# Mutating a minibinder against a RICIN domain-containing protein

The target was a RICIN domain-containing protein from Streptomyces.

Target sequence: MSRLRNVSANQCASGDGSVRPDFGTCDSSDAYAWTLRSAGGGTFELVNRASGNCLSAPFNNNYGAGLEACGGVGGTGYMVWRIGSTTAAGQTLKNTETGHCLEIASPAYGGGKQVMVATCNSDEPQQLWNNGGTA

Starting binder: MRKKKNDPDELDELIREAAEASDEERRRLLEEIKEDYGLSPKVIHMLAYFVRFVGEFGDEIEEVKKILVKYLVEDPEEFVNAFGDFMMRMLYR

Computed backbone of the complex, before any changes:
Amino acid sequence: MSRLRNVSANQCASGDGSVRPDFGTCDSSDAYAWTLRSAGGGTFELVNRASGNCLSAPFNNNYGAGLEACGGVGGTGYMVWRIGSTTAAGQTLKNTETGHCLEIASPAYGGGKQVMVATCNSDEPQQLWNNGGTA
Amino acid sequence: MRKKKNDPDELDELIREAAEASDEERRRLLEEIKEDYGLSPKVIHMLAYFVRFVGEFGDEIEEVKKILVKYLVEDPEEFVNAFGDFMMRMLYR
């Protein structure tokens, strides 16, 4: 059982929705609880305890993050992650299909912060996570 | 290789059915759509995600749904791009 605490926001990713992750103050609720379920080769799914959904990066052509039924149709790589880089503050979480890293940030199109993905950069604290567990 | 279907009205009905279905029935319907419409793994994964949006938002997105289903038949890469843009801009306000 792991939390996904974002270093920059000092808040946790939540997964109790049906289609999109969110974030909030880290507490003991199941919305912030994630199981790292092995997918082989040091990779894993991130299964939310509240919803049973898997965290995904569903888009190759943009930076949205999603929640999907685990085990998906059309391949499952969009729901499979690995530890990318490890730093003293935390680790990046890299999607195995898109190669993008999970972050909390404001998208380039405007709007507020959201859980999304972007080109990996472990120097950016918005891409660093701790208490997210290990593969 | 099977001849693929090209009827957007039929596909629209299958998508509605999949959105209302149980997880197991939805998976089966999506595999049928993949085979019948000749969809690549990338496109069918995006359709599976789109079906969840249809189930979540229902009538609220009916006009956008019809537009995206037409793209799915006519230009599946444009379906992927258009749905991605819609989600990022309209639902992440």

All structures and mutation effects described here were computed predictions, not measurements.

## 1. H45Q

In the starting design, H45 on binder helix 3 hydrogen-bonded to target E68 and rested against target Y78. Glutamine here was predicted to diminish binding sharply, so the starting design remained the current lead. The variant could not be placed reliably on the target. Glutamine can form hydrogen bonds, which suggests that histidine's flat ring or its exact geometry mattered.

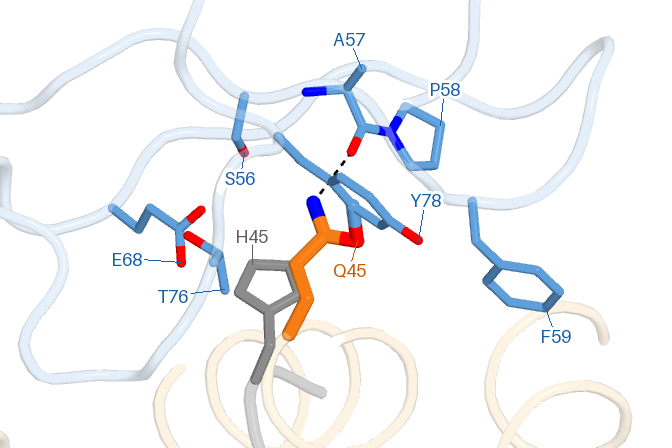
H45Q, with the old side chain in gray, the new one in orange, and target residues including E68 and Y78 in blue. In every panel, a dashed line is a polar contact in that particular model; a bond that most other predictions lack is treated as absent in the text.

## 2. H45K

Lysine replaced the same histidine beside target E68 and Y78. The variant was far inferior by the score, and its binding mode was uncertain. A flexible positive side chain near a glutamate was apparently no substitute for the ring.

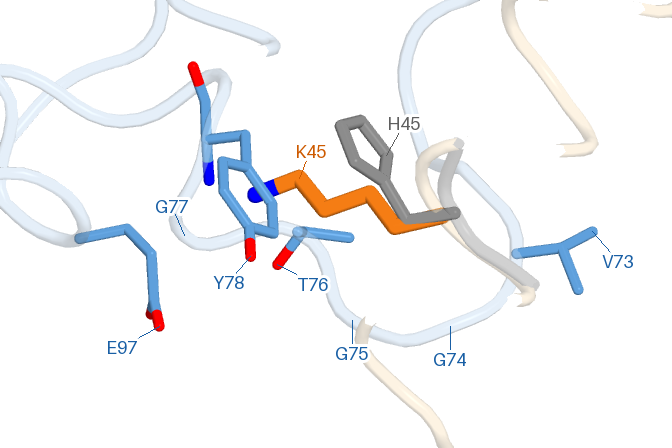
H45K laid onto the earlier design's pose, near target V73, T76 and Y78.

## 3. F57L

F57, on binder helix 3, only grazed target V19. With leucine there, the modelled interface deteriorated severely, leaving no dependable pose. So faint a contact does not explain the loss, although the ring may have supported the binder's own fold.

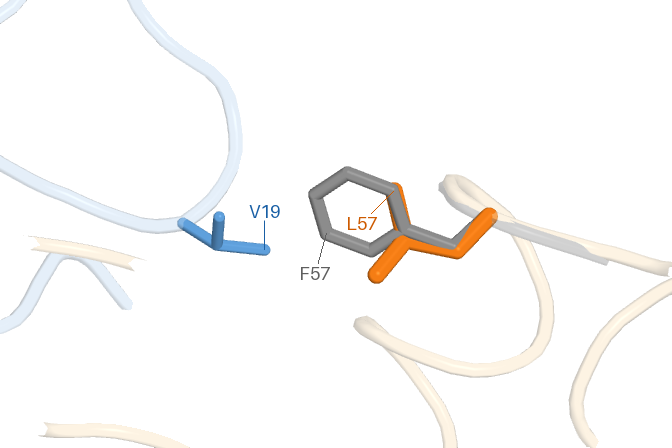
F57L laid onto the earlier design's pose, beside target V19.

## 4. M88I

On binder helix 5, M88 lay against target N62 and Y63. The isoleucine variant underperformed in silico and found no convincing placement. Isoleucine is shorter and branches near the backbone, so it may have lacked the reach and flexibility to fit this loop.

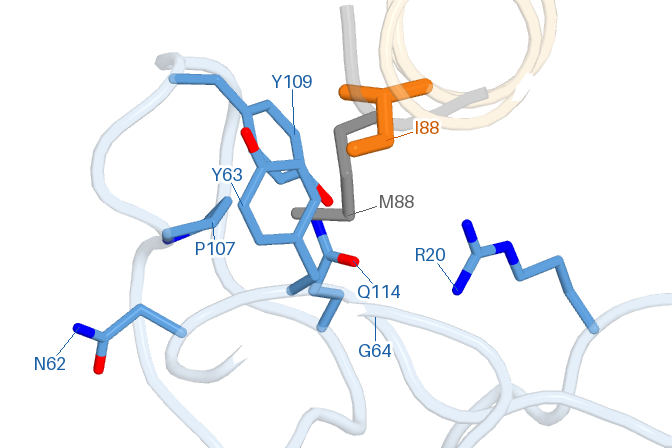
M88I near target N62, Y63 and Y109.

## 5. R52N

R52, on binder helix 3, hydrogen-bonded to target N53 and the backbone of target S18 and L67, and also touched target E68. Asparagine made the design less likely to bind, by the model. Its orientation was unresolved, but such a short side chain probably could not span those partners.

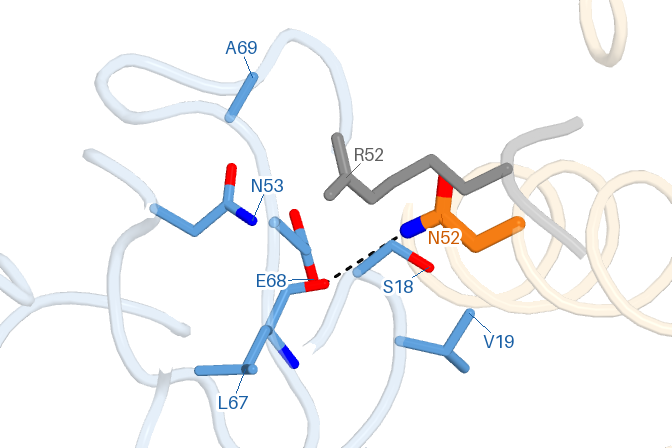
R52N among target S18, N53, L67 and E68.

## 6. Y49R

Y49, on binder helix 3, hydrogen-bonded to the backbone of target V19 and nestled against target P58, F59, G66 and E68. Arginine left predicted binding about the same, and the mutation was not kept.

Binder R49 bonded to the backbone of target G64 and A65 and still touched E68. Target F59 gained contact with binder K42 while losing binder M46 and F83. The gains and losses may have roughly cancelled.

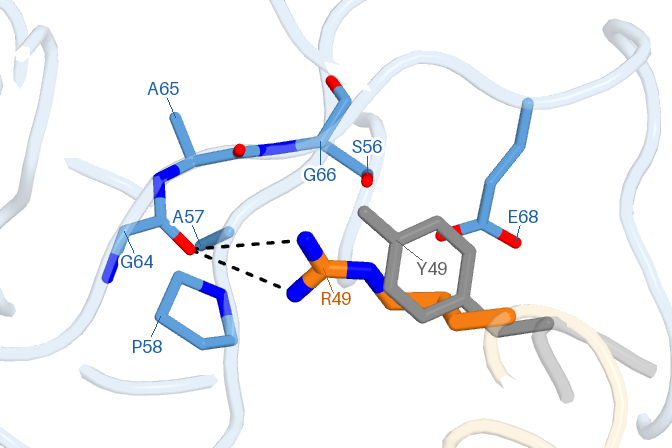
Y49R with target G64, A65, G66 and E68.

## 7. R52K

Lysine retained the charge of binder R52, which had bridged target S18, N53 and L67. This variant was inferior by the score and had no trustworthy pose. Together with R52N, it suggested that the site favored arginine's combination of reach and a broad guanidinium group, which can donate several hydrogen bonds at once.

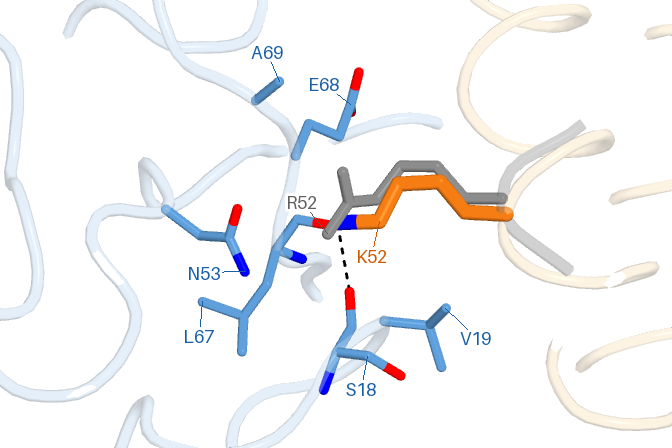
R52K near target S18, N53, L67 and E68.

## 8. M88Q

Glutamine replaced binder M88, the helix 5 residue resting on target N62 and Y63. The mutation was predicted to boost binding, and this variant became the current lead.

Binder Q88 touched target N62 and Y109. Like methionine, glutamine is flexible and unbranched near the backbone, and its amide may have better suited these partly polar neighbors. No new hydrogen bond appeared to confirm that explanation.

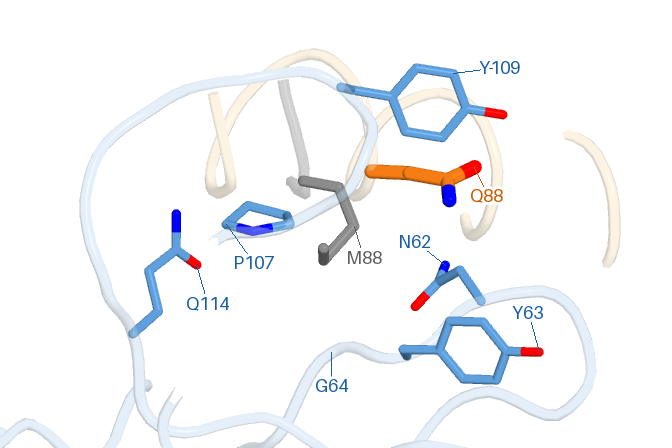
M88Q beside target N62, Y63, Y109 and Q114.

## 9. Y92F

In the current lead, Y92 on binder helix 5 leaned on target P107. Phenylalanine removed its hydroxyl, and the modelled interface deteriorated.

The ring now met target Q114. Elsewhere, binder R27 lost a hydrogen bond to the backbone of target C70, and binder E56 lost contact with target V19. The hydroxyl had shown no bond to the target, so its contribution may have been indirect.

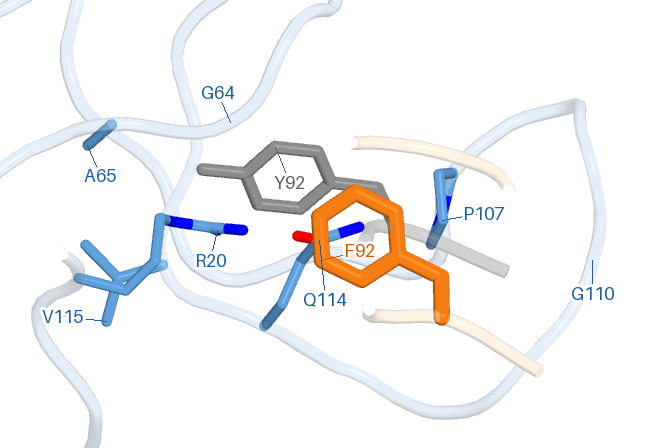
Y92F near target R20, P107 and Q114.

## 10. H45N

Binder H45, now pressed against target E68 and Y78, was changed to asparagine. The variant underperformed badly in silico, with no reliable bound arrangement. None of the polar replacements had matched histidine, strengthening the inference that its ring fitted this spot.

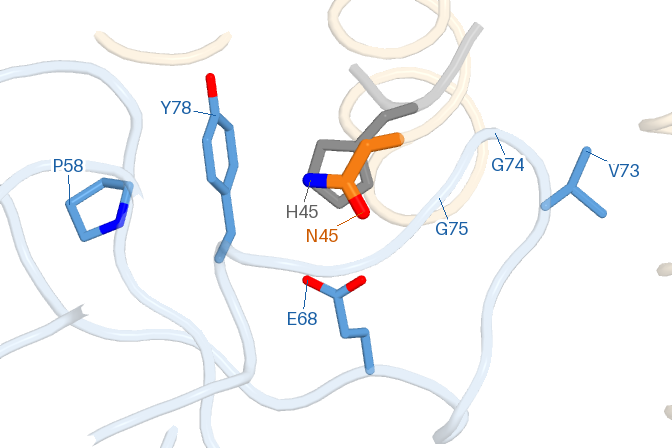
H45N with target P58, E68 and Y78.

## 11. Y92H

Histidine put a smaller, polar ring where binder Y92 met target P107. By the model, this design was less likely to bind than the current lead. Binder H92 kept no consistent contact with the target. Taken with Y92F, this hinted that tyrosine's full length helped seat the end of the helix.

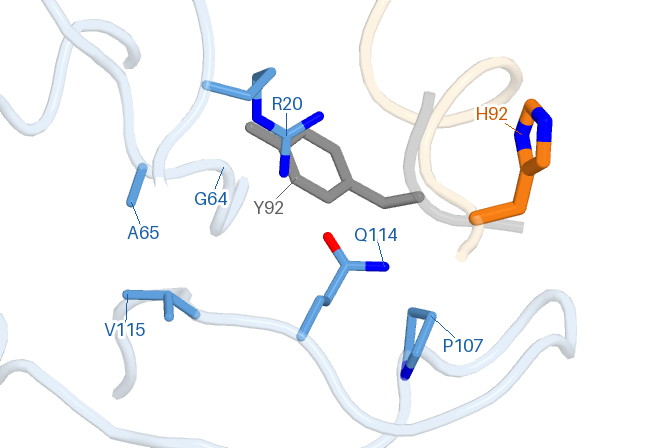
Y92H near target R20, P107 and Q114.

## 12. F53Y

This mutation added a hydroxyl to F53, a binder helix 3 residue lying against target V19. Predicted binding fell steeply, and the binder's placement became uncertain. The hydroxyl may have crowded a nonpolar space or been buried without a partner.

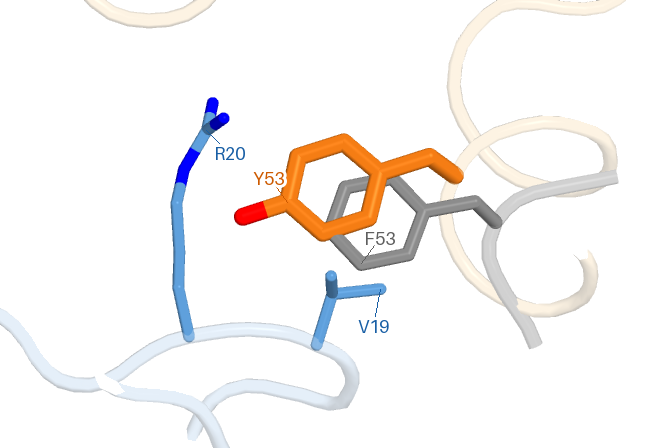
F53Y beside target V19 and R20.

## 13. M87R

M87, on binder helix 5, made a nonpolar contact with target F59. The arginine variant outperformed the current lead by a wide margin in silico and replaced it, carrying M87R+M88Q forward.

Binder R87 hydrogen-bonded to the backbone of target G64 and A65, and the binder shifted its position. On binder helix 2, D23 reached target A69, while R27 and E31 bonded to the backbone of target G72 and G74, respectively. Binder Y49 gave up its bond to target V19 and its contact with target F59, and binder R52 lost its bond to target L67. Arginine suits exposed backbone carbonyls, and this anchor probably favored a better overall fit.

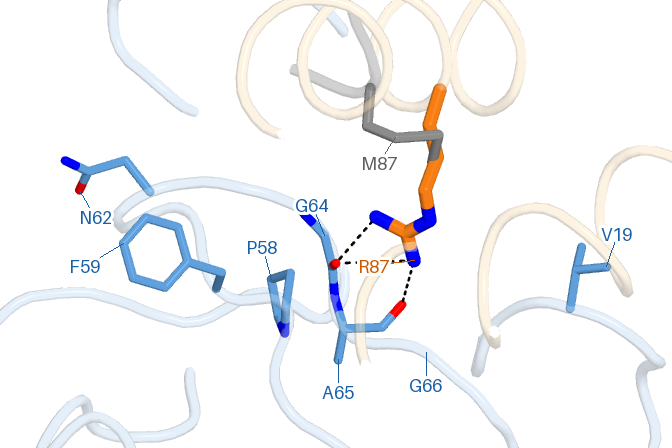
M87R with target F59, G64 and A65.

## 14. Y49R

In the shifted pose, binder Y49 hydrogen-bonded to the side chain of target S56 and the backbone of target S56, A57 and G66, while lying against target P58 and E68. This time, arginine was predicted to diminish binding greatly.

Binder R49 formed a salt bridge with target E68 and bonded to the backbone of target A57, but the helix 2 contacts gained with M87R disappeared. A mutation that was neutral earlier had become costly, possibly because tyrosine now held a richer network and binder R87 occupied the backbone site R49 had once used.

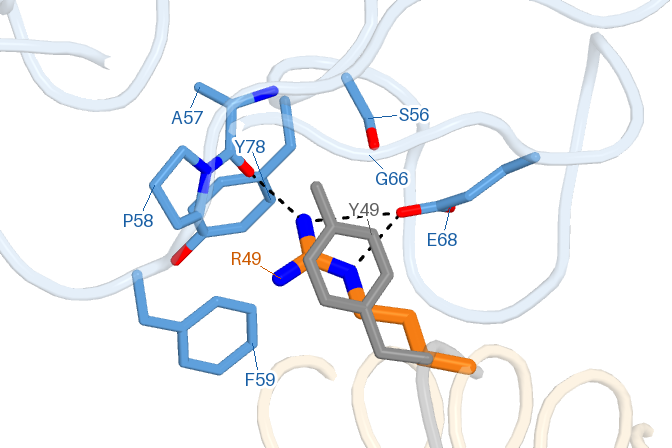
Y49R among target S56, A57, F59 and E68.

## 15. K34R

K34, on binder helix 2, just brushed target G74. The arginine variant was about level by the score and was not adopted. Its contact remained marginal, suggesting that either side chain contributed little at this edge.

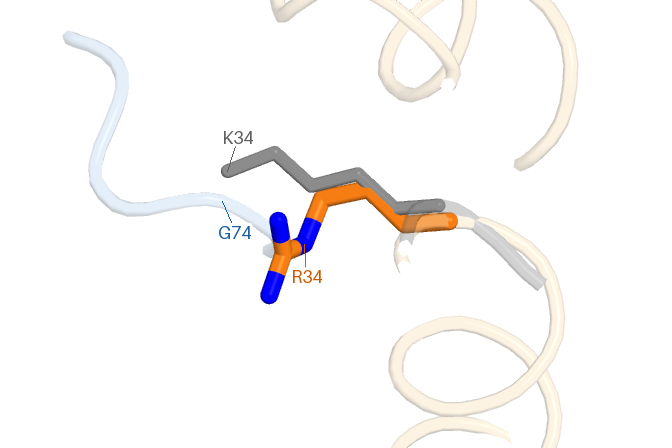
K34R near target G74.

## 16. R87A

Alanine cut back binder R87, which had bonded to the backbone of target G64 and A65. The modelled interface deteriorated markedly.

Binder A87 touched target F59, as methionine had. Binder D23 and E31 lost their respective links to target A69 and G74, while binder Y49 regained its bond to target V19. This partial return to the earlier pattern supported the idea that R87 held the shifted pose.

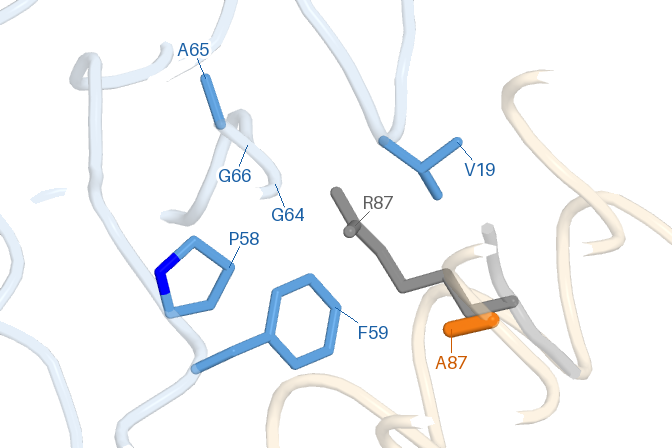
R87A with target F59, G64 and A65.

## 17. R27M

On binder helix 2, R27 hydrogen-bonded to the backbone of target C70 and G72. Methionine made little difference to predicted binding, so the current lead stood. Binder M27 lay along target G72 and V73, where nonpolar contact may have compensated for the lost bonds.

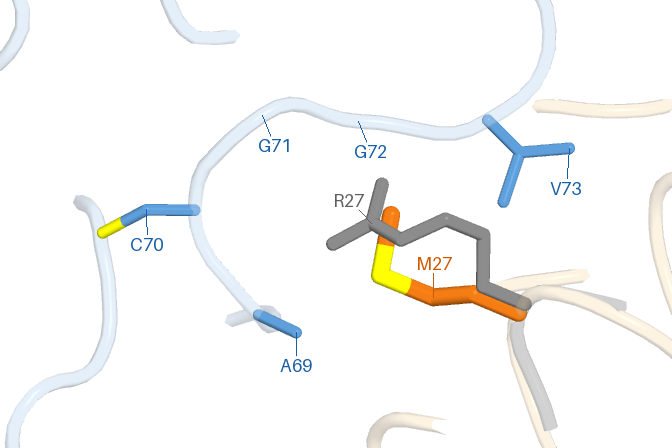
R27M beside target C70, G72 and V73.

## 18. E56G

E56, on binder helix 3, hydrogen-bonded to target S18 and touched target V19. With glycine, the design was far less likely to bind, by the model.

Binder G56 had no lasting target contact. Binder L91 also lost its backbone bond to target R20, and binder Y92 parted from target G111. Removing the side chain probably cost an anchor, and glycine may also have loosened the helix.

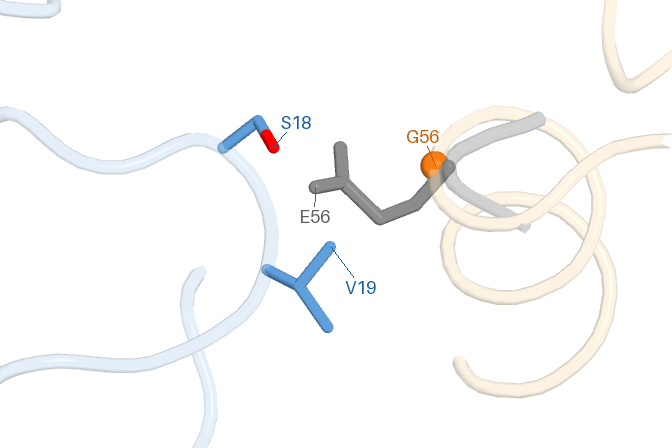
E56G near target S18 and V19.

## The final design and what the target favors

The best design was M87R+M88Q, far superior to the start by the score and with a confidently predicted interface.

Final binder: MRKKKNDPDELDELIREAAEASDEERRRLLEEIKEDYGLSPKVIHMLAYFVRFVGEFGDEIEEVKKILVKYLVEDPEEFVNAFGDFRQRMLYR

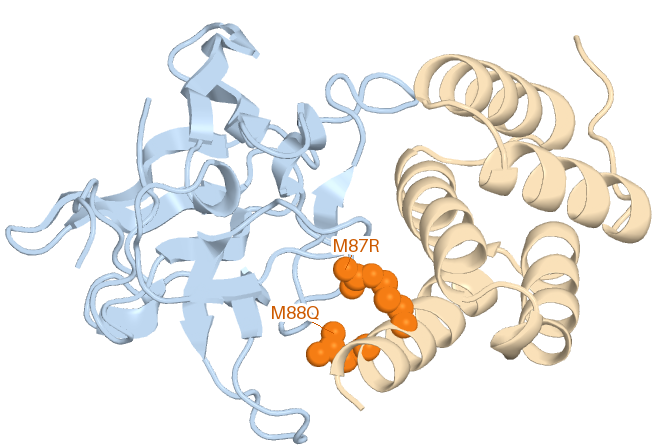
The final complex, with the target in pale blue, the binder in pale orange and the M87R+M88Q side chains as orange spheres.

The predictions favored a binder that offered hydrogen bonds to the target's exposed backbone. On binder helix 5, that meant arginine at 87, reaching target G64 and A65. Position 88 favored glutamine, which in the final pose bonded to target Y109, Q114 and the G64 backbone. At binder position 92, tyrosine was preferred to phenylalanine or histidine.

On binder helix 3, the predictions favored histidine at 45 beside target E68 and Y78, tyrosine at 49 against target S56 to P58, arginine at 52 between target S18 and N53, and glutamate at 56 by target S18. Phenylalanine was preferred at binder positions 53 and 57, near target V19. Helix 2, along the target loop around V73, was more tolerant at the positions tested, 27 and 34.

The predictions argued against shortening the polar anchors, replacing H45, or assuming that conservative mutations such as R52K and F53Y are harmless. They also favored keeping Y49 once R87 was present, even though its replacement offered a salt bridge.